# A nanobody against a GreA/GreB C-terminal domain-containing protein

A glutamate on one of the target's helices sat in the middle of the modelled site, where a nanobody arginine, threonine and tryptophan converged on it. The target was an Actinomycetes protein annotated as containing the C-terminal domain of transcription elongation factor GreA/GreB. Every structure and binding verdict here came from calculation, and none from experiment.

Target sequence: MRAEGDQEDWTRHRREVFEAKEQALQAAREAEHEKATAMIREAVARYQAAGIAPVALRARPYRGNGTIRTSLTGWYLKQDRSLAVDDQGRYYVMRVDGSLVARLRGATPEPGMAPLIVGRGARDGDTFRLEELLEMRLQDPVTA

Starting nanobody: EVQLVESGGGLVQAGGSLRLSCVASGIIPDDDRMAWYRQPPGNERDWVATIENNIQVYADSVKGRFTVSRDNAKNTLYLQMNSLEPEDTATYYCWDSKNKIWGQGTLVTVSS

Predicted structure:
């Protein structure tokens, strides 16, 4: 009985430590998203003040060629049009499933978690600080 | 293989100026994105400035005080730092995106 209770106490303690670490990691991700979203909103306000009009955003399929209509209007962040933001500060990876229905009728990606470092783990030339990328688009917008 | 070597760091009084240089030992395409970062003592590396083609962009904290430039004939990236503040104290690193390489860093200390 006592030895069994001691093992359960140690197991519960270990579980509590793991859960606390997971909660801390999630909180850090949420804080990063909030900070990045605020930066995007500020940048979008500056785009609008500078007369940089939003465009109809198109996505690329995961497989195959071409582009797919979306219901989104906003600003591309990268020259390859793989990332975009909207006027609410939402962040999008401009990729959708390229089904036949999507190619004919369109498809819209869901907004994602906005990062402070864009393209982490990507190949050469794709990694940016979010602040850097937003400033580059103010000076060199991606046009329709 | 390309290597980057920073120089020009040192001790300077607040309000002073320094010019940092980053010399590349190999070929860096003229349109490559190059950047300066800095790491204040005990802190993470922060973005300072980027040059790509004819476009220069700056972090808000250095805008108007720092100028990034590039001399392709000398294979050198520069950072002109004016109106230096104690908060600019850091090790400054050169970054080249095509080759994904950092320099060794050069220490800048701004005393009040």
């Amino acid at each position: 009985m006592r030895a069994e209770g001691d093992q359960e106490d140690w197991t519960r303690h270990r579980r509590e430590v793991f859960e606390a670490k997971e909660q801390a990691l999630q909180a850090a991700r949420e804080a990063e998203h909030e900070k990045a979203t605020a930066m995007i909103r500020e940048a979008v306000a500056r785009y609008q003040a500078a007369g940089i009009a939003p465009v109809a955003l198109r996505a690329r399929p995961y497989r195959g060629n071409g582009t797919i209509r979306t219901s989104l209007t906003g600003w591309y962040l990268k020259q390859d049009r793989s990332l975009a933001v909207d006027d609410q500060g939402r962040y999008y990876v401009m990729r959708v499933d390229g089904s036949l229905v999507a190619r004919l009728r369109g498809a819209t990606p869901e907004p994602g978690m906005a990062p402070l470092i864009v393209g982490r783990g990507a190949r050469d030339g794709d990694t940016f600080r979010l602040e850097e990328l937003l400033e580059m688009r103010l000076q060199d917008p991606v046009t329709a | 293989e390309v290597q980057l070597v920073e120089s020009g760091g040192g001790l300077v009084q607040a309000g002073g100026s320094l010019r940092l240089s980053c010399v590349a030992s190999g070929i860096i395409p003229d349109d490559d994105r190059m950047a300066w970062y800095r790491q204040p003592p005990g802190n993470e590396r922060d973005w300072v400035a980027t040059i790509e083609n004819n476009i220069q962009v700056y972090a808000d904290s250095v805008k108007g005080r720092f100028t990034v430039s590039r001399d392709n004939a000398k294979n050198t990236l520069y950072l002109q730092m004016n109106s230096l503040e104690p908060e600019d104290t850091a090790t400054y690193y050169c970054w080249d995106s095509k080759n994904k390489i950092w320099g060794q860093g050069t220490l800048v200390t701004v005393s009040s």

Numbering runs sequentially along each chain, without an antibody scheme. That glutamate was the target's Glu132. Its helix also presented Glu131, Glu135, Met136 and Gln139, with a loop from Gly125 to Arg129 on one side and Asp140 on the other. Each variant mutated the nanobody and was compared with the template, the best design up to that point.

## 1. Ile55Leu

Ile55, in CDR2, rested against the target's Asp140. With leucine there, predicted affinity was higher, and this variant became the template.

Leu55 kept that contact and also reached the target's Met136 and Gln139. Leucine branches one carbon farther from the backbone than isoleucine, which probably spread its nonpolar tip better over the helix.

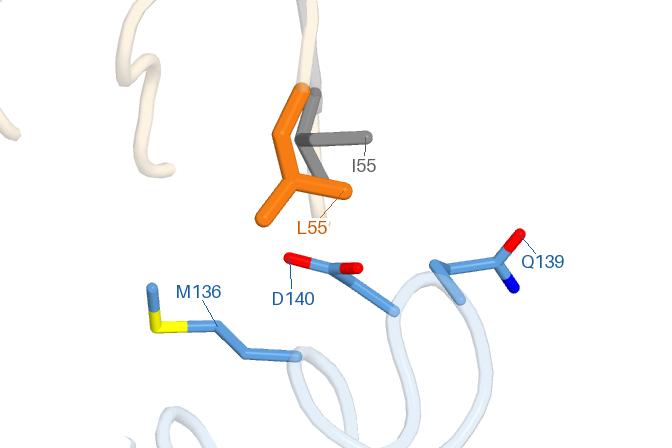
Ile55Leu, with the old side chain in gray, the new one in orange, and target Met136, Gln139 and Asp140 in blue. The close-ups each come from a single predicted structure, whose polar contacts are dashed; the text counts only contacts that most of the models share.

## 2. Thr50His

Thr50, also in CDR2, lay against the target's Glu132 and hydrogen-bonded to it. The histidine variant scored far below the template.

The calculation could not place it reliably. Histidine can form hydrogen bonds, but its ring was probably too bulky to make the one threonine had made.

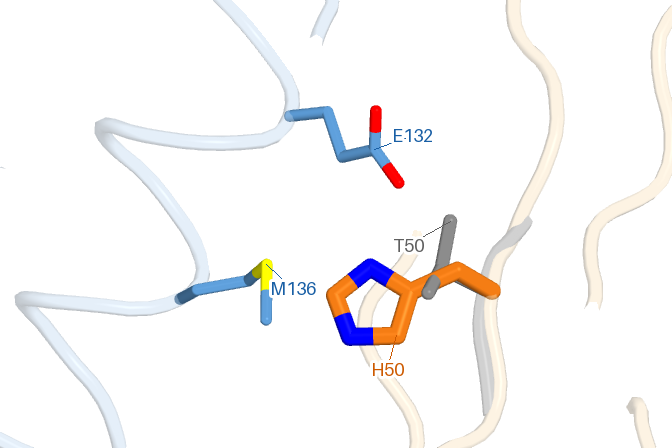
Thr50His laid onto the template's pose, beside target Glu132 and Met136.

## 3. Ala59Asn + Lys100His

Ala59 in CDR2 grazed the target's Glu131, while Lys100 in CDR3 hydrogen-bonded to the backbone of target Gly125. Together, the mutations were strongly disfavored by the calculation.

No dependable binding geometry emerged, and with both positions changed at once, neither could be assigned the loss.

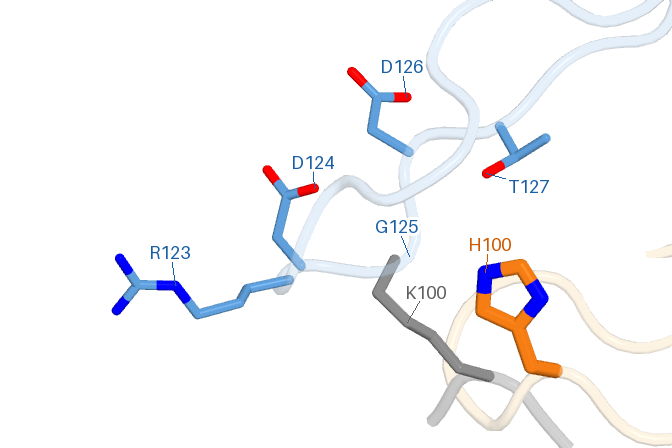
Lys100His beside the target stretch from Arg123 to Thr127.

## 4. Ser97Gln

Ser97 in CDR3 made a hydrogen bond to the target's Asp126. Predicted binding was much weaker with glutamine.

The variant's placement was uncertain. Glutamine is polar too, but it may have been too long for a position so close to the target loop.

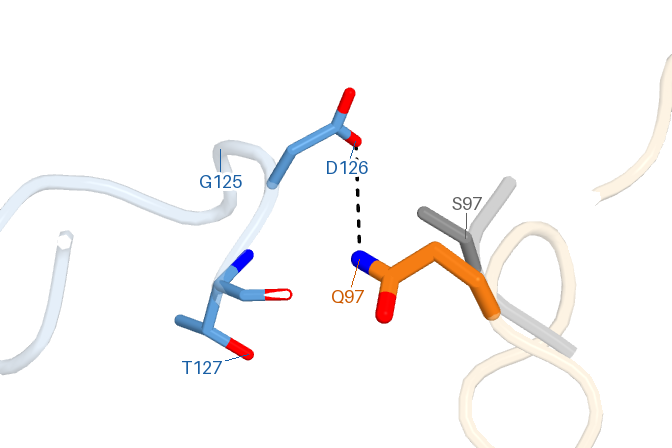
Ser97Gln near target Gly125, Asp126 and Thr127.

## 5. Ser97Asn + Lys100Asn

These mutations replaced both Ser97, bonded to target Asp126, and Lys100, bonded to the target's Gly125 backbone. The pair scored above the template and was carried forward with Leu55.

Asn97 only brushed the target's Gly125, Asp126 and Thr127, and Asn100 had no lasting contact. Being shorter than glutamine, asparagine may have fitted more easily at 97. Still, these contacts did not explain the gain, and neither mutation could be credited alone.

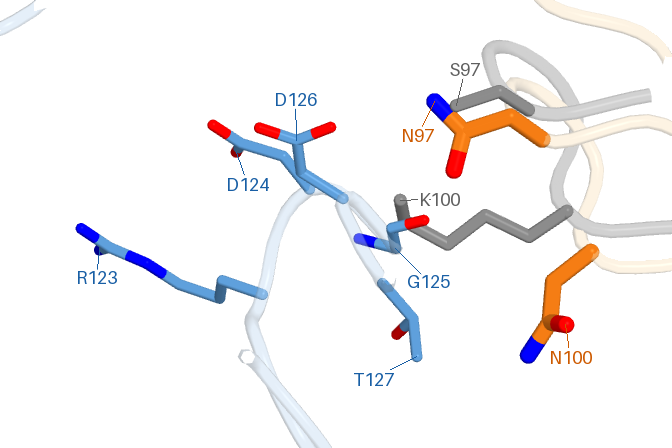
Ser97Asn + Lys100Asn alongside target residues Arg123 to Thr127.

## 6. Arg33Ile

In the template, Arg33 of CDR1 formed salt bridges with the target's Asp126 and Glu132, hydrogen-bonded to its Thr127 backbone, and leaned on its Phe128 and Met136. Isoleucine left predicted affinity far lower.

No trustworthy complex was found. Arginine had tied the target's loop to its helix, and a shorter, uncharged side chain presumably could not.

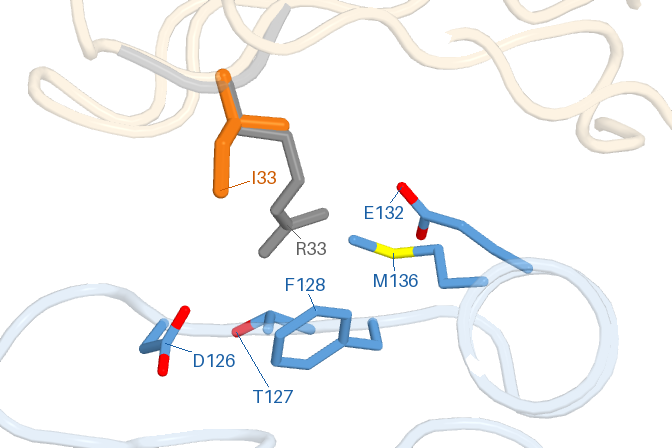
Arg33Ile laid onto the template's pose, among target Asp126, Thr127, Phe128, Glu132 and Met136.

## 7. Asp32Asn

Asp32, next door in CDR1, had no persistent contact with the target. The calculation disfavored its replacement by asparagine.

Asn32 made no stable contact either, leaving the loss unexplained. An effect on the shape of CDR1 was one possibility.

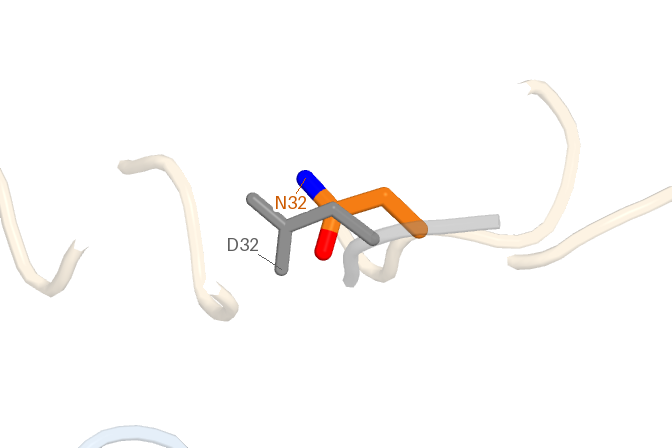
Asp32Asn, with no target residue near enough to be drawn.

## 8. Arg33Val

Valine replaced the arginine that bridged target Asp126 and Glu132 and touched Thr127, Phe128 and Met136. This variant scored well below the template, a large loss.

As with isoleucine, its position on the target was unresolved. Both results suggested that nonpolar packing could not replace arginine's reach and charge.

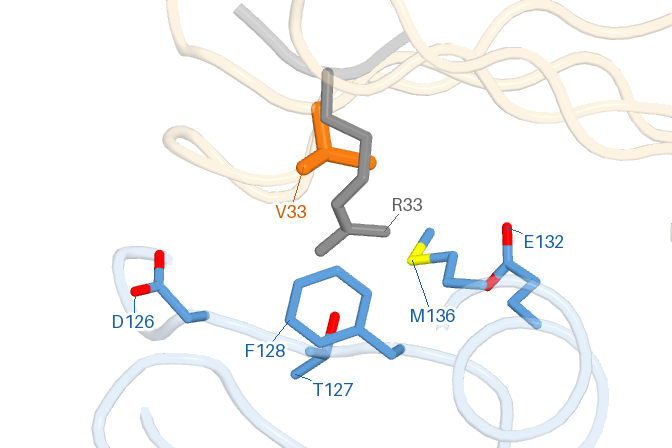
Arg33Val with target Asp126, Thr127, Phe128, Glu132 and Met136.

## 9. Thr50Val

Thr50, hydrogen-bonded to the target's Glu132, was exchanged for a residue of almost the same shape. Predicted binding became far weaker.

The modelling settled on no convincing arrangement. Valine has a methyl where threonine has a hydroxyl, so the lost bond was the likely cause. Taken with histidine, this suggested a need for both small size and a hydrogen-bond donor.

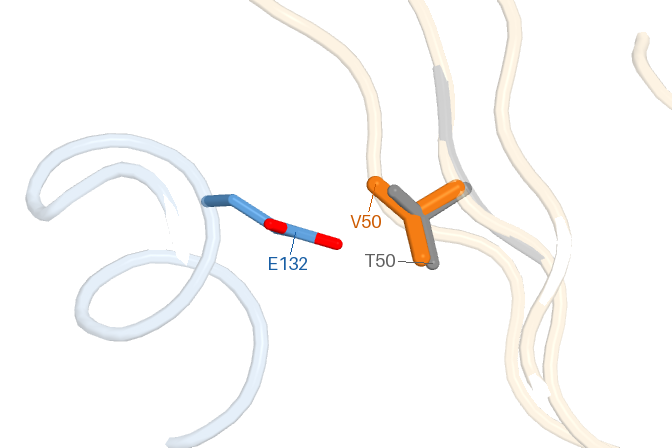
Thr50Val laid onto the template's pose, next to target Glu132.

## 10. Glu52Lys

Glu52 in CDR2 made only glancing contact with the target's Met136. The charge reversal was favored by the calculation, and Lys52 joined the template.

The lysine had no consistent partner on the target. It may have improved longer-range attraction to this acidic site, although the result for Asp32Asn showed that removing negative charge was no general recipe.

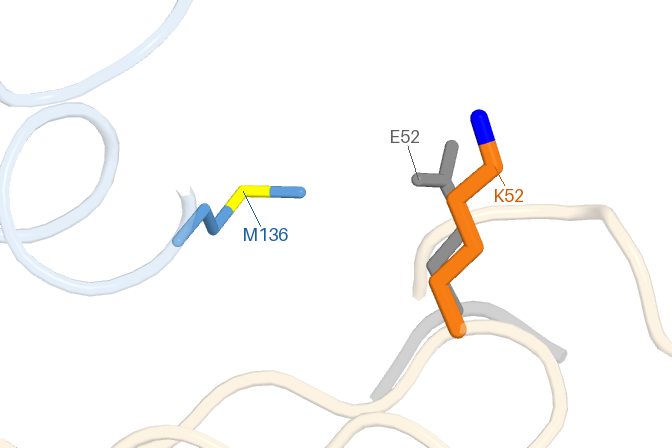
Glu52Lys near target Met136.

## 11. Val57Ala

Val57 in CDR2 sat against the target's Glu135, Met136 and Gln139. With alanine, predicted affinity was much lower.

The nanobody adopted a different pose, with Ala57 against target Phe18, Glu19 and Glu22. Valine's extra methyl groups had probably helped seat CDR2 on the original helix.

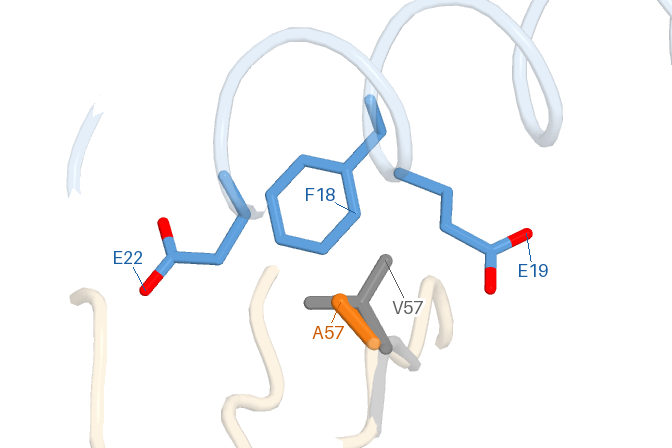
Val57Ala with target Phe18, Glu19 and Glu22, the template laid onto the variant's pose.

## 12. Ala59Phe

Ala59 just reached the target's Glu131. Putting phenylalanine there gave weaker predicted binding.

Phe59 packed against Glu131, but the nanobody's neighboring Asp60 lost its salt bridge to target Arg46 and its backbone hydrogen bond to Glu131. The ring seemed to push Asp60 away, costing more than it gained, even though Asp60 also escaped Glu131's like charge.

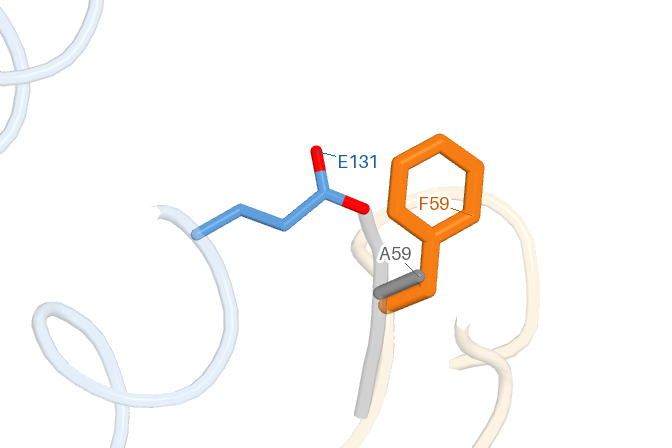
Ala59Phe beside target Glu131.

## 13. Thr50His

Histidine was tried again in the updated template, where Thr50 still hydrogen-bonded to target Glu132. The calculation strongly disfavored it.

Once more there was no reliable placement, suggesting that the intervening mutations had made no room for the ring.

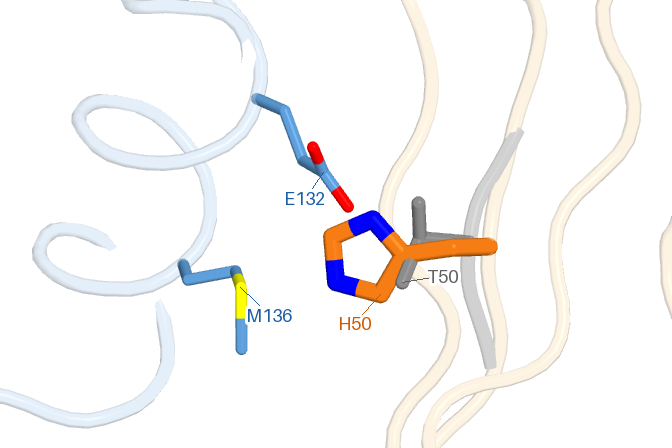
Thr50His laid onto the updated template's pose, with target Glu132 and Met136.

## 14. Leu55Val

Leu55 lay across the target's Met136, Gln139 and Asp140. The valine variant scored far below the template.

Val55 touched only Gln139. Like isoleucine, valine branches close to the backbone, and it is also shorter, so it probably lacked the reach to cover this patch.

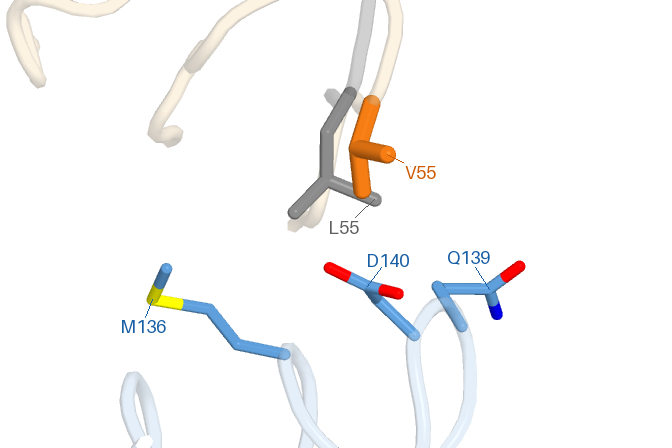
Leu55Val facing target Met136, Gln139 and Asp140.

## 15. Thr50Val

Valine was also retried in place of Thr50, the partner of target Glu132, now with Lys52 present. Predicted affinity was far lower.

The complex was again poorly defined, consistent with a continuing need for threonine's hydroxyl.

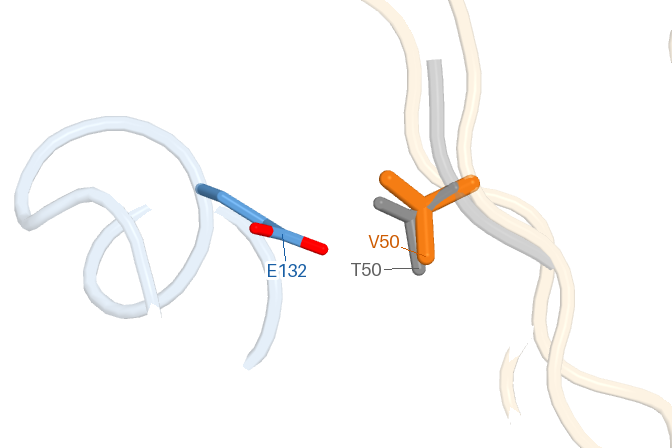
Thr50Val beside target Glu132.

## What this target wanted from a binder

The best design carried Glu52Lys + Ile55Leu + Ser97Asn + Lys100Asn. Its predicted binding was much stronger than the starting nanobody's, and its interface was modelled with confidence.

Final nanobody: EVQLVESGGGLVQAGGSLRLSCVASGIIPDDDRMAWYRQPPGNERDWVATIKNNLQVYADSVKGRFTVSRDNAKNTLYLQMNSLEPEDTATYYCWDNKNNIWGQGTLVTVSS

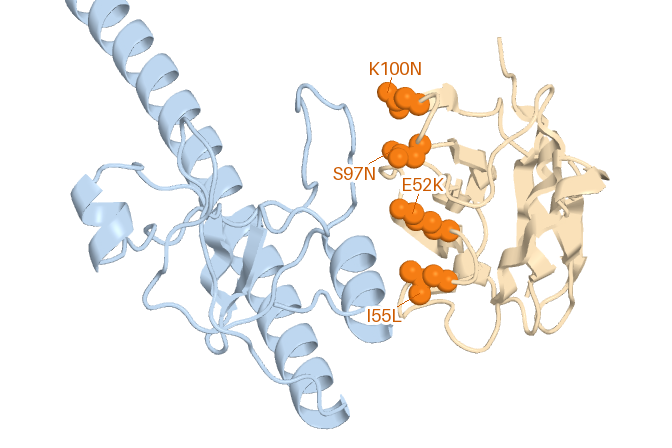
The final complex, with the target in pale blue, the nanobody in pale orange, and side chains that differ from the start as orange spheres.

The predictions favored meeting the target's acids with well-placed polar groups: a long, positive Arg33 between target Asp126 and Glu132, and a small, hydroxyl-bearing Thr50 against Glu132. Along the target helix from Glu135 to neighboring Asp140, they favored nonpolar side chains with enough reach, supplied by Leu55 and Val57.

The nanobody's framework contributed too, though it was never mutated. Tyr37, Arg45 and Trp47 met target Arg129, and Trp47 also covered target Glu131, Glu132 and Glu135. Asp60 paired with target Arg46, and Lys63 with target Glu135.

At the edges, the calculation preferred lysine at nanobody position 52 and asparagines at 97 and 100 as a pair, with Asn97 hydrogen-bonded to target Asp126 in the final model. It disfavored nonpolar replacements at 33 or 50, bulk at 50, 59 or 97, smaller side chains at 55 or 57, and neutralizing Asp32.